The target is the bacterial small ribosomal subunit protein bS6, and the binder is a 65-residue minibinder made of three helices. Structures and outcomes alike are computed here, so real binding experiments could disagree with them.

Target sequence: MAKVSAKYEVMVVFSLKNGEEPMKALVEKFKERIERHAEAVEVNEDWGKRKLAYPIEDETEGYYVIYTFQSQPEYPAELSRRLNITDGVLRSLVTVVE

Starting design: MSEEEEKEIIEMAEEIVEKVVKGLLSEKEKRAISESLTRLLQEVIKDYPEASEVKSALYNALIAL

Modelled complex:
Amino acid sequence: MAKVSAKYEVMVVFSLKNGEEPMKALVEKFKERIERHAEAVEVNEDWGKRKLAYPIEDETEGYYVIYTFQSQPEYPAELSRRLNITDGVLRSLVTVVE
Amino acid sequence: MSEEEEKEIIEMAEEIVEKVVKGLLSEKEKRAISESLTRLLQEVIKDYPEASEVKSALYNALIAL
């Protein structure tokens, strides 16, 4: 299918339950995975560790990362499903950026 | 975007989070609000990339819903 790529922004809240090093490894793992499926990949960690409005899986903080990339429209949904089943990911959100 | 508009959006987003925390929203209401906030977030990312506080507030509300 010759579909035009679109730009997506995916915000992920990573768990800190296992410490910073495993969390940072997971951040990098998903960066590399996205790089294999998308172009123009950027990772923004400026938000960093933030308090959650309410506990998620008994955690009161999370590490916020925003991935920005260009891909076929089918990939962001696949990424979201992968994130949702990944231990160490508390939340994820996909937004189309035009 | 004016400072007044940013403040209004941030306050609205914070009120939504408060309602979620207090259990005051039905699942139908959460879905409707999520849909509306997603469209607003898309507009902010596209048209107001420098409004980082607004973007943060919208993301926080969406992850709470």
């Amino acid at each position: 299918m010759a579909k035009v790529s679109a730009k997506y922004e995916v915000m992920v809240v990573f768990s800190l339950k296992n410490g910073e090093e495993p969390m940072k490894a997971l951040v990098e793992k998903f960066k590399e995975r996205i790089e294999r499926h998308a172009e123009a990949v950027e990772v923004n960690e400026d938000w960093g560790k933030r308090k959650l409005a309410y506990p998620i899986e008994d955690e009161t903080e999370g590490y916020y990362v925003i991935y920005t990339f260009q891909s076929q429209p089918e990939y962001p949904a696949e990424l979201s499903r992968r994130l949702n089943i990944t231990d160490g990911v508390l939340r994820s959100l996909v937004t189309v950026v035009e | 975007m004016s400072e007044e508009e940013e403040k209004e959006i941030i306050e609205m987003a914070e009120e939504i989070v408060e309602k979620v925390v207090k259990g005051l929203l039905s699942e139908k209401e959460k879905r409707a609000i999520s849909e509306s906030l997603t469209r607003l977030l898309q507009e902010v990312i596209k048209d107001y990339p420098e409004a980082s506080e607004v973007k943060s507030a919208l993301y926080n509300a969406l992850i709470a819903l």

In the starting model, helix 3 does much of the work. Binder Tyr59 lies against target Met11, Trp47 and Leu93, Leu62 touches Leu93, and Ile63 meets Tyr64 and Arg91. Ser56 contacts Trp47 and hydrogen-bonds to Arg50, Lys55 forms a salt bridge with Glu9, and the backbone of Ala64 hydrogen-bonds to Tyr54. From helix 2, Leu41, Gln42 and Ile45 line up on Thr95, with Ile45 also reaching Val97 and Lys46 touching Glu98. Helix 1 offers only Val21, against Ala53.

Each mutant below is compared with the parent, the best design so far. The starting design is the first parent.

What happens with valine 17 to glutamate and tyrosine 59 to phenylalanine? Val17 only grazes target Ala53, while Tyr59 packs against Met11, Trp47 and Leu93.

Prediction: binding is reduced, and the parent stays. The model gives no reliable placement for the mutant, so its new contacts cannot be read. One possible reason is that Glu17 brings a charge to a spot where a nonpolar side chain sat, but the two substitutions are not separated.

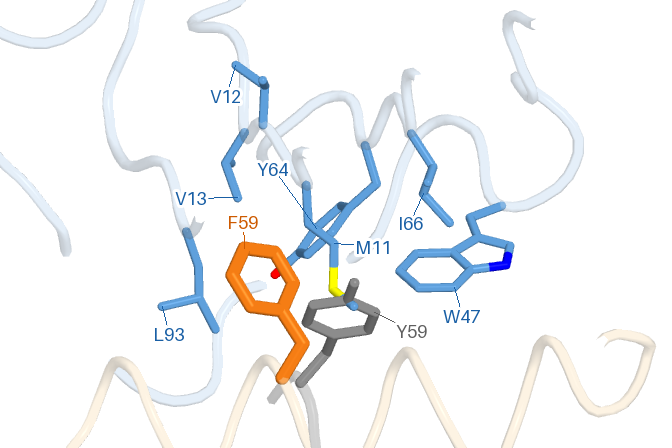
Tyrosine 59 to phenylalanine, with the old side chain gray, the new one orange and target residues including Met11, Trp47 and Leu93 blue. Here and below, any dashes link polar atoms that lie close in one sampled model; only those that persist from model to model count as bonds in the text.

Next come valine 17 to isoleucine, serine 52 to aspartate and isoleucine 63 to phenylalanine. Val17 has its marginal touch on target Ala53, Ser52 has no steady partner, and Ile63 packs on Tyr64 and Arg91. Does the trio help?

Prediction: the modelled interface improves, and this mutant becomes the parent. Phe63 now covers target Met11, Val13, Arg91, Ser92 and Leu93, and its backbone hydrogen-bonds to Tyr54. Ile17 packs on Ala53, Asp52 on Trp47 and Ala64 on Tyr54, while Val21 loses Ala53. The larger, aromatic Phe63 probably covers more nonpolar surface, though the gain belongs to the trio.

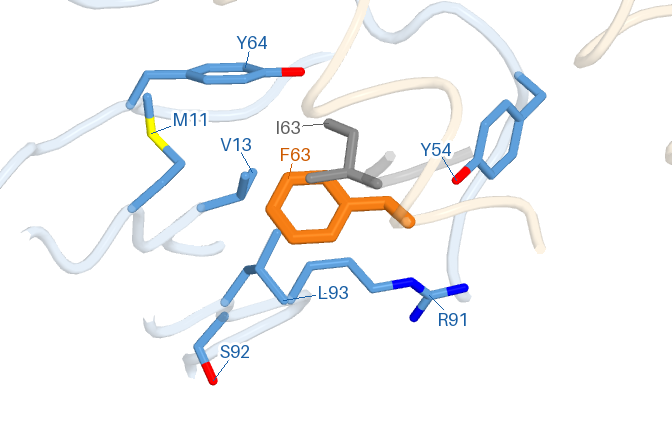
Isoleucine 63 to phenylalanine, shown with target residues including Met11, Val13, Arg91 and Leu93.

What if glutamate 43 becomes phenylalanine, isoleucine 45 becomes lysine and asparagine 60 becomes histidine? Glu43 has no steady contact, Ile45 packs on target Glu9, Thr95 and Val97, and Asn60 hydrogen-bonds to Tyr64.

Prediction: a loss in binding, so the parent is kept. The mutant's pose is too uncertain to yield contacts. Swapping nonpolar Ile45 for a charged lysine may cost packing near Val97, but the other two substitutions could matter as much.

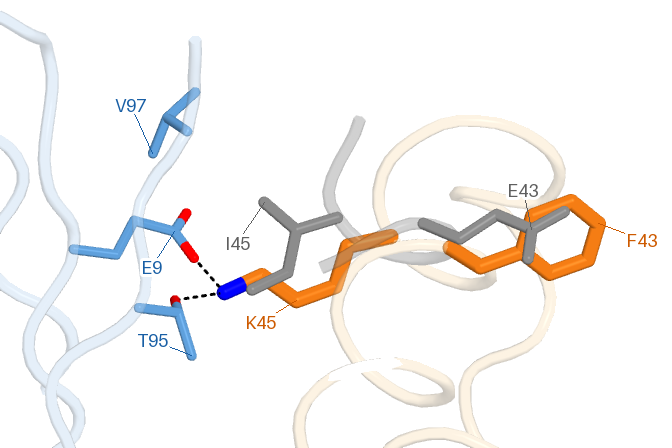
Isoleucine 45 to lysine and glutamate 43 to phenylalanine, with target Glu9, Thr95 and Val97.

Could gentler changes be accepted: isoleucine 17 to methionine and isoleucine 45 to leucine, together with asparagine 60 to tyrosine? In the parent, Ile17 packs on target Ala53, Ile45 on Glu9, Thr95 and Val97, and Asn60 hydrogen-bonds to Tyr64.

Prediction: the combination is strongly damaging, and the parent stands. Again the model settles on no trustworthy arrangement, so no contacts explain the size of the drop. Tyr60 is the largest change in bulk, which makes it a suspect and no more.

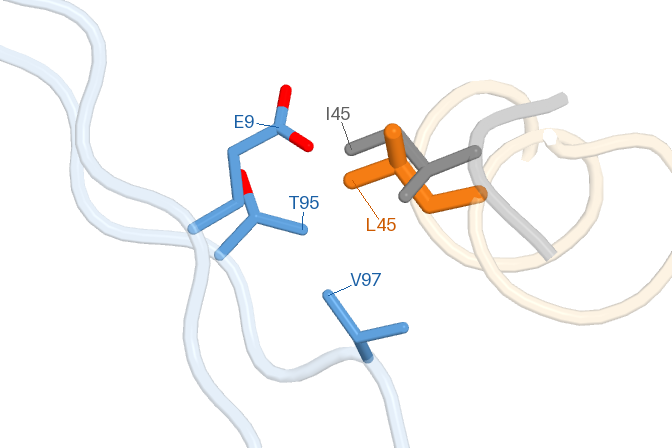
Isoleucine 45 to leucine, with target Glu9, Thr95 and Val97.

Does lysine at 45 fare differently beside tyrosine 48 to histidine? Ile45 still packs on target Glu9, Thr95 and Val97; Tyr48, in a loop, has no steady contact.

Prediction: affinity is expected to fall, and the parent remains. This time the contacts are visible. Lys45 forms a salt bridge with target Glu9 and a hydrogen bond to Thr95, and the Gln42 side chain hydrogen-bonds to the backbone of Val96. Yet Lys55 loses both its salt bridge with Glu9 and its packing on Trp47, and Asp52 also leaves Trp47. His48 touches nothing steadily. Perhaps the new lysine merely competes with Lys55 for the same negative charge.

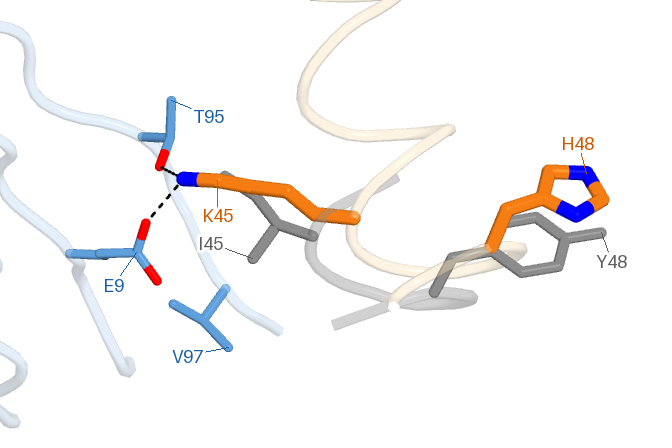
Isoleucine 45 to lysine and tyrosine 48 to histidine, with target Glu9, Thr95 and Val97.

Now serine 56 to aspartate, asparagine 60 to glutamine and phenylalanine 63 to leucine. Ser56 packs on target Trp47, Asn60 hydrogen-bonds to Tyr64, and Phe63 covers Met11, Val13, Arg91, Ser92 and Leu93. Do added polar contacts pay off?

Prediction: binding is reduced, and the parent carries on. Asp56 keeps Trp47 and gains a salt bridge with target Arg50. Gln60 keeps Tyr64, packs on Ala53 and hydrogen-bonds to its backbone. However, Leu63 holds only Met11 and Arg91, plus the backbone hydrogen bond to Tyr54, and Lys55 loses its salt bridge with Glu9. The smaller, non-aromatic Leu63 likely covers too little, although the trio is judged as one.

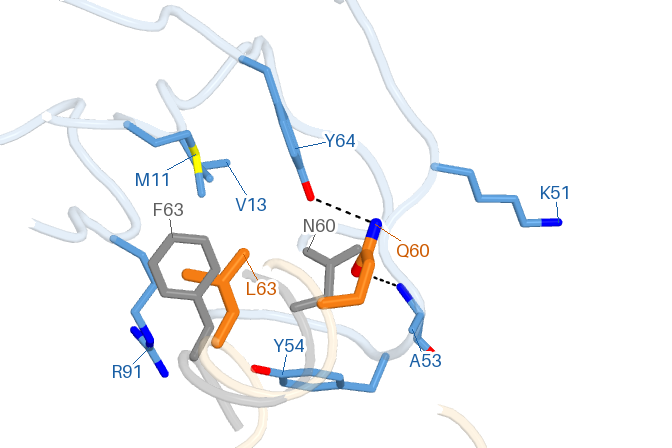
Phenylalanine 63 to leucine and asparagine 60 to glutamine, with target residues including Met11, Val13, Ala53, Tyr64 and Arg91.

What about aspartate 47 to glutamate with serine 56 to leucine? Binder Asp47 has no steady contact, and Ser56 packs on target Trp47.

Prediction: a gain in binding, and the mutant becomes the new parent. Leu56 packs on target Trp47, Arg50 and Tyr64, whereas Glu47 still touches nothing steadily. A larger nonpolar side chain plausibly suits the two aromatic residues here, though the pair is not tested apart.

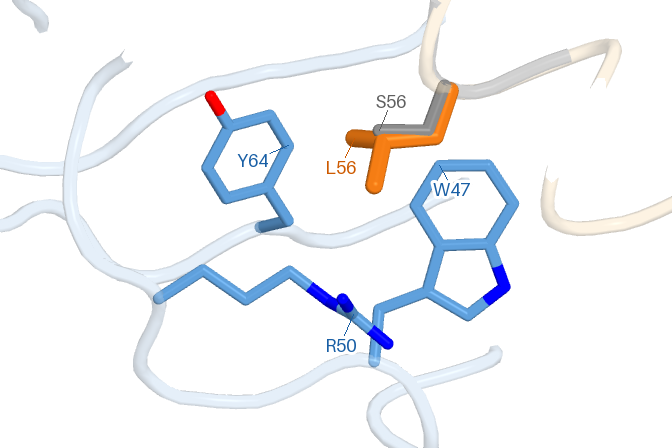
Serine 56 to leucine, with target Trp47, Arg50 and Tyr64.

Can a big aromatic on helix 1 make up for a polar residue on helix 2? The substitutions are isoleucine 17 to tryptophan and isoleucine 45 to asparagine; Ile17 packs on target Ala53, and Ile45 on Glu9, Thr95 and Val97.

Prediction: the modelled interface deteriorates sharply, and the parent is retained. Trp17 packs on target Ala53 and Tyr54, and Leu41 picks up Thr95. Asn45 keeps only a hydrogen bond to Thr95, losing its packing on Glu9 and Val97. Trading a nonpolar side chain for a polar one at 45 is a likely part of the cost.

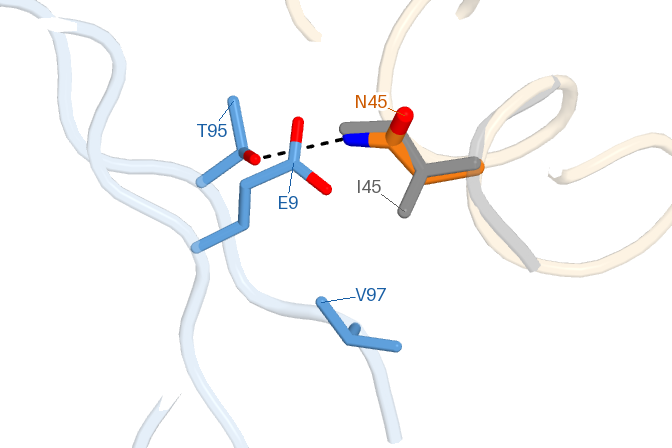
Isoleucine 45 to asparagine, with target Glu9, Thr95 and Val97.

Consider valine 21 to leucine and leucine 62 to tyrosine. Val21 has a faint contact with target Tyr54, and Leu62 packs on Leu93. Is there anything to win?

Prediction: binding is greatly improved, and this mutant takes over as the parent. Leu21 now packs firmly on target Tyr54, Tyr62 still packs on Leu93, and the backbone of Asn60 gains a hydrogen bond to Tyr54. Lys55 gives up its salt bridge with Glu9. The longer nonpolar Leu21 may help by reaching Tyr54 better, but the contacts hardly account for so large a gain.

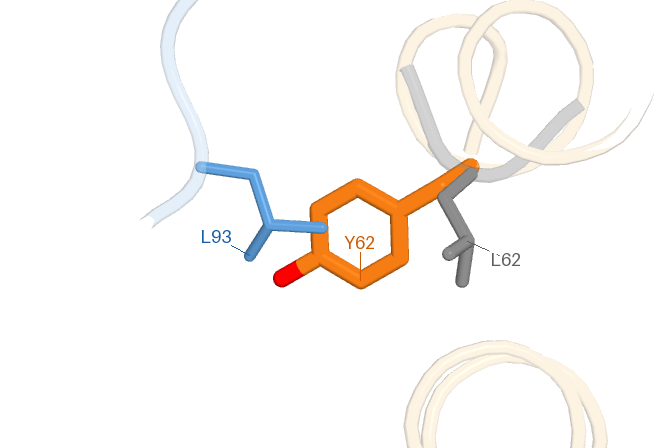
Leucine 62 to tyrosine, with target Leu93.

In this parent, how does lysine 19 to methionine combine with isoleucine 45 to lysine? Lys19 has no steady contact; Ile45 packs on target Glu9, Thr95 and Val97.

Prediction: a large loss, so the parent holds. Lys45 forms a salt bridge with target Glu9, hydrogen-bonds to Thr95 and still packs on both, but lets go of Val97. Met19 makes no steady contact. The added charge pairing seems not to repay the lost nonpolar contact.

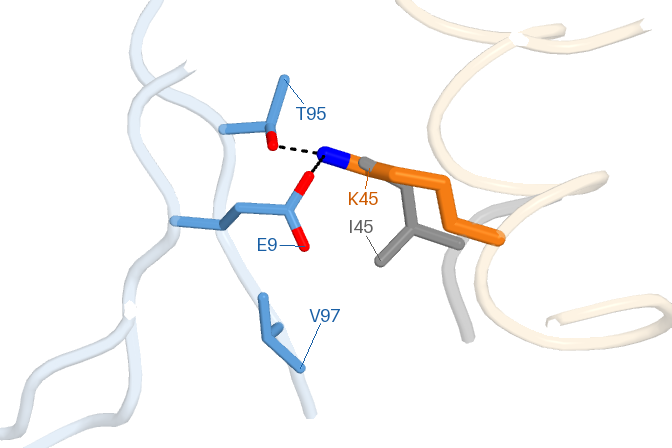
Isoleucine 45 to lysine, with target Glu9, Thr95 and Val97.

What follows from tyrosine 59 to histidine and alanine 64 to leucine? Tyr59 hydrogen-bonds to target Glu9 and packs on Met11, Trp47 and Leu93. Ala64 packs on Tyr54 and hydrogen-bonds to it through its backbone.

Prediction: the pair is severely damaging, and the parent stays in place. His59 retains target Met11 and Leu93 but loses Trp47 and the hydrogen bond to Glu9. Leu64 keeps both of alanine's contacts. The smaller, more polar ring at 59 probably fills the site less well, though Leu64 is not cleared of blame.

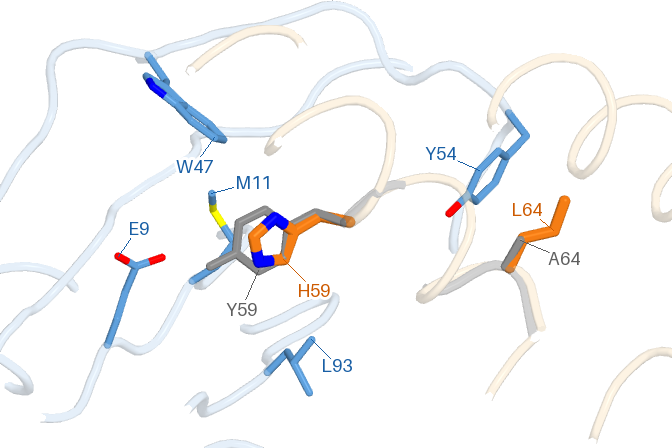
Tyrosine 59 to histidine and alanine 64 to leucine, with target Glu9, Met11, Trp47, Tyr54 and Leu93.

Would more bulk help at position 42? Glutamine 42 to tryptophan comes with tyrosine 62 to leucine. Gln42 packs on target Thr95 and Val96, and its side chain hydrogen-bonds to the backbone of Val96; Tyr62 packs on Leu93.

Prediction: affinity is expected to drop heavily, and the parent is unchanged. Trp42 keeps target Thr95 and the hydrogen bond to the Val96 backbone, losing only its packing on Val96. Leu62 still packs on Leu93. Such small contact changes do not explain the scale of the result.

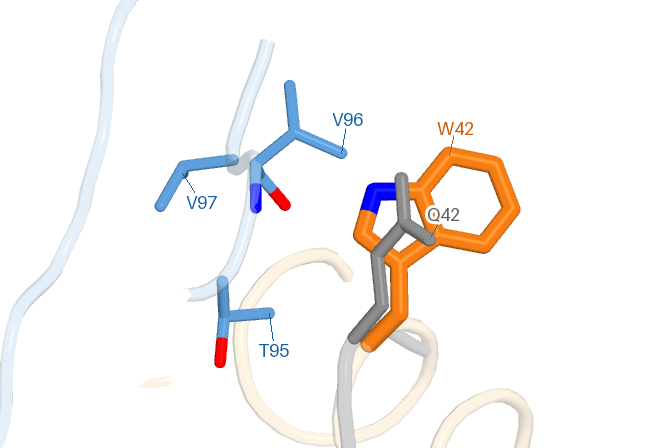
Glutamine 42 to tryptophan, with target Thr95, Val96 and Val97.

How does the same tyrosine 62 to leucine behave with asparagine 60 to glutamine? Asn60 hydrogen-bonds to target Tyr64 and, through its backbone, to Tyr54. Tyr62 packs on Leu93.

Prediction: binding is again much reduced, leaving the parent as it is. Gln60 keeps the backbone hydrogen bond to target Tyr54 and packs on Ala53, but loses Tyr64; Leu62 holds Leu93. The lost polar contact at Tyr64 may contribute, while the share due to Leu62 stays unknown.

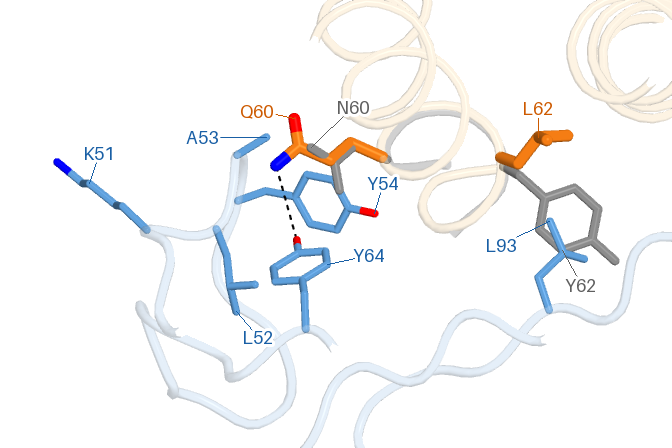
Asparagine 60 to glutamine and tyrosine 62 to leucine, with target residues including Ala53, Tyr54, Tyr64 and Leu93.

Are leucine 41 to glutamine and aspartate 52 to proline acceptable? Leu41 lightly touches target Leu93 and Thr95, and Asp52 packs on Trp47.

Prediction: a steep loss, and the parent survives. Gln41 has only a light touch on target Thr95, and Pro52 is reduced to a fleeting contact with Trp47. Lys55 regains its salt bridge with Glu9, which evidently does not rescue the mutant. Polar Gln41 may suit nonpolar Leu93 poorly, but either substitution could be responsible.

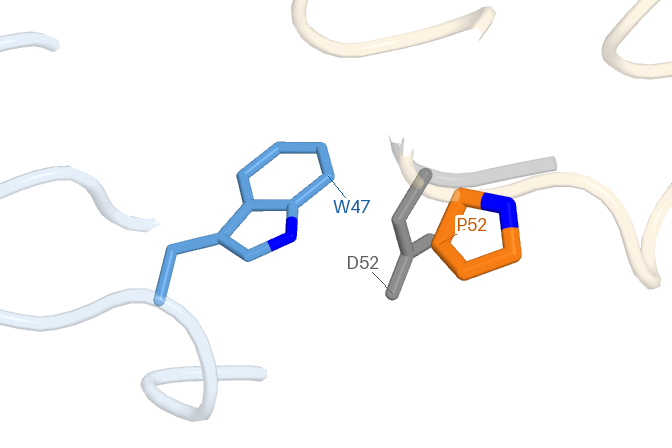
Aspartate 52 to proline, with target Trp47.

What do glutamine 42 to asparagine and lysine 46 to leucine do? Gln42 packs on target Thr95 and Val96 and hydrogen-bonds to the Val96 backbone, while Lys46 skims Val97.

Prediction: binding is reduced, and the parent persists. Asn42 keeps the hydrogen bond to the target Val96 backbone but no longer packs on Thr95 or Val96. Leu46 gains packing on Val97. The shorter Asn42 probably covers less, and the new leucine contact does not make up the difference.

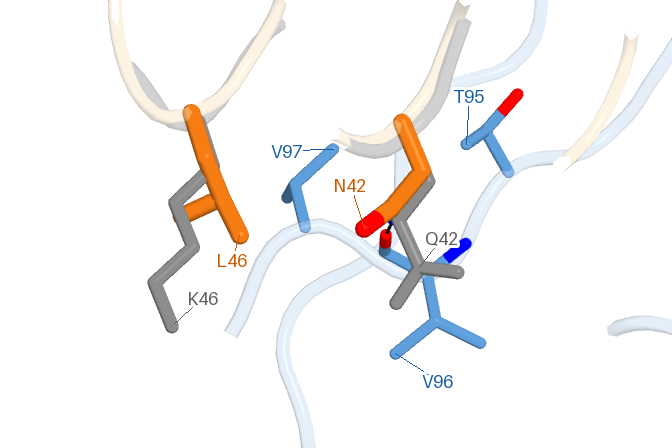
Glutamine 42 to asparagine and lysine 46 to leucine, with target Thr95, Val96 and Val97.

Target Trp47 is aromatic, so do aromatic partners suit it? Here aspartate 52 becomes tyrosine and lysine 55 becomes tryptophan; both original residues pack on Trp47.

Prediction: the change is highly damaging, and the parent is kept. No dependable pose emerges, so the new contacts are unknown. Two much bulkier side chains may crowd this site, but that is only a guess.

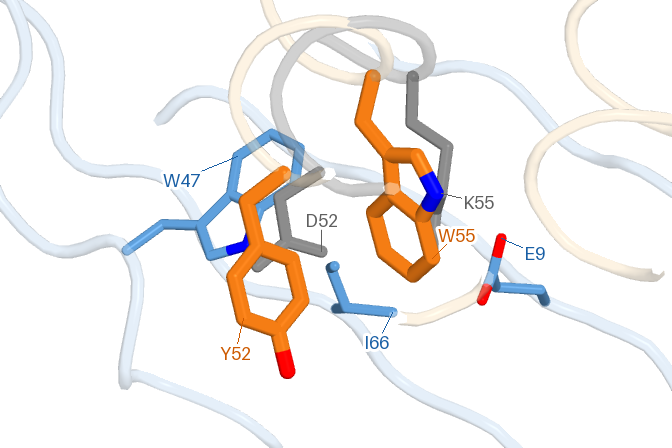
Lysine 55 to tryptophan and aspartate 52 to tyrosine, with target Glu9, Trp47 and Ile66.

And a single aromatic there, lysine 55 to tyrosine, with alanine 64 to asparagine? Lys55 packs on target Trp47; Ala64 packs on Tyr54 and gives it a backbone hydrogen bond.

Prediction: a large loss, with the parent still ahead. The model cannot place this mutant confidently either. Tyr55 removes a positive charge near target Glu9, and Asn64 adds polarity beside Tyr54; the contacts cannot say which matters.

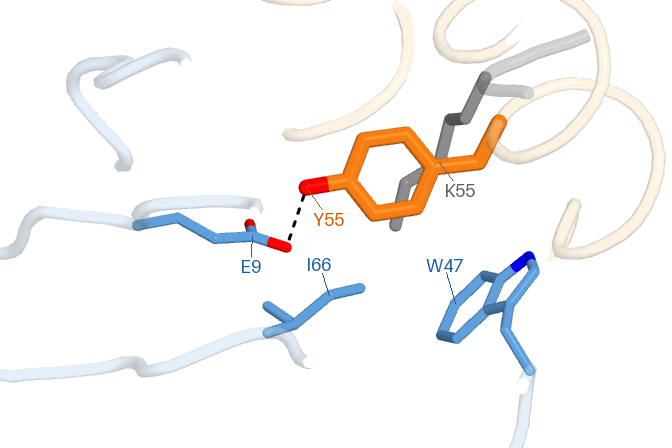
Lysine 55 to tyrosine, with target Glu9, Trp47 and Ile66.

The best design overall is therefore the mutant that brought in Leu21 and Tyr62, built on the earlier gains of Ile17, Asp52, Phe63, Glu47 and Leu56. Its predicted binding is far better than the starting design's, and its modelled interface is confident.

Final design: MSEEEEKEIIEMAEEIIEKVLKGLLSEKEKRAISESLTRLLQEVIKEYPEADEVKLALYNAYFAL

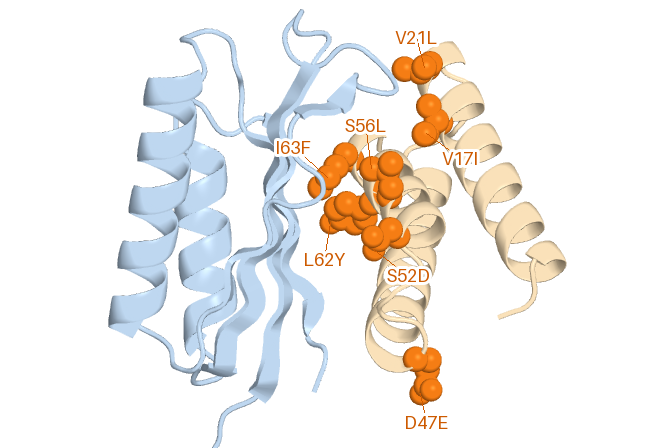
The whole final complex, target pale blue and binder pale orange, with the side chains that differ from the start as orange spheres.

What does this target want from a binder? The predictions favor a broad nonpolar and aromatic face on helix 3. Phe63 spans target Met11, Val13, Arg91, Ser92 and Leu93; Tyr59 joins Met11, Trp47 and Leu93 while hydrogen-bonding to Glu9; and Leu56 sits on Trp47 and Tyr64. Smaller or more polar replacements at 63 and 59 appear only in losing mutants, as does aspartate at 56. Tyr62 on Leu93 is favored too, since it arrives with a large gain and both returns to leucine accompany large losses.

On helix 2, position 45 favors isoleucine against target Glu9, Thr95 and Val97: lysine, leucine and asparagine all lose. Gln42 seems to need both its length and its polar end, as neither tryptophan nor asparagine does well. On helix 1, medium-sized nonpolar residues, Ile17 and Leu21, suit Tyr54.

Asn60 is best left alone, as is small Ala64, and bulky aromatics at 52 and 55 are best avoided near Trp47. Nor does a salt bridge to Glu9 or Arg50 guarantee a gain; mutants that make one still lose. Nearly every lesson carries the same doubt, because the substitutions always come in groups and none is tested alone.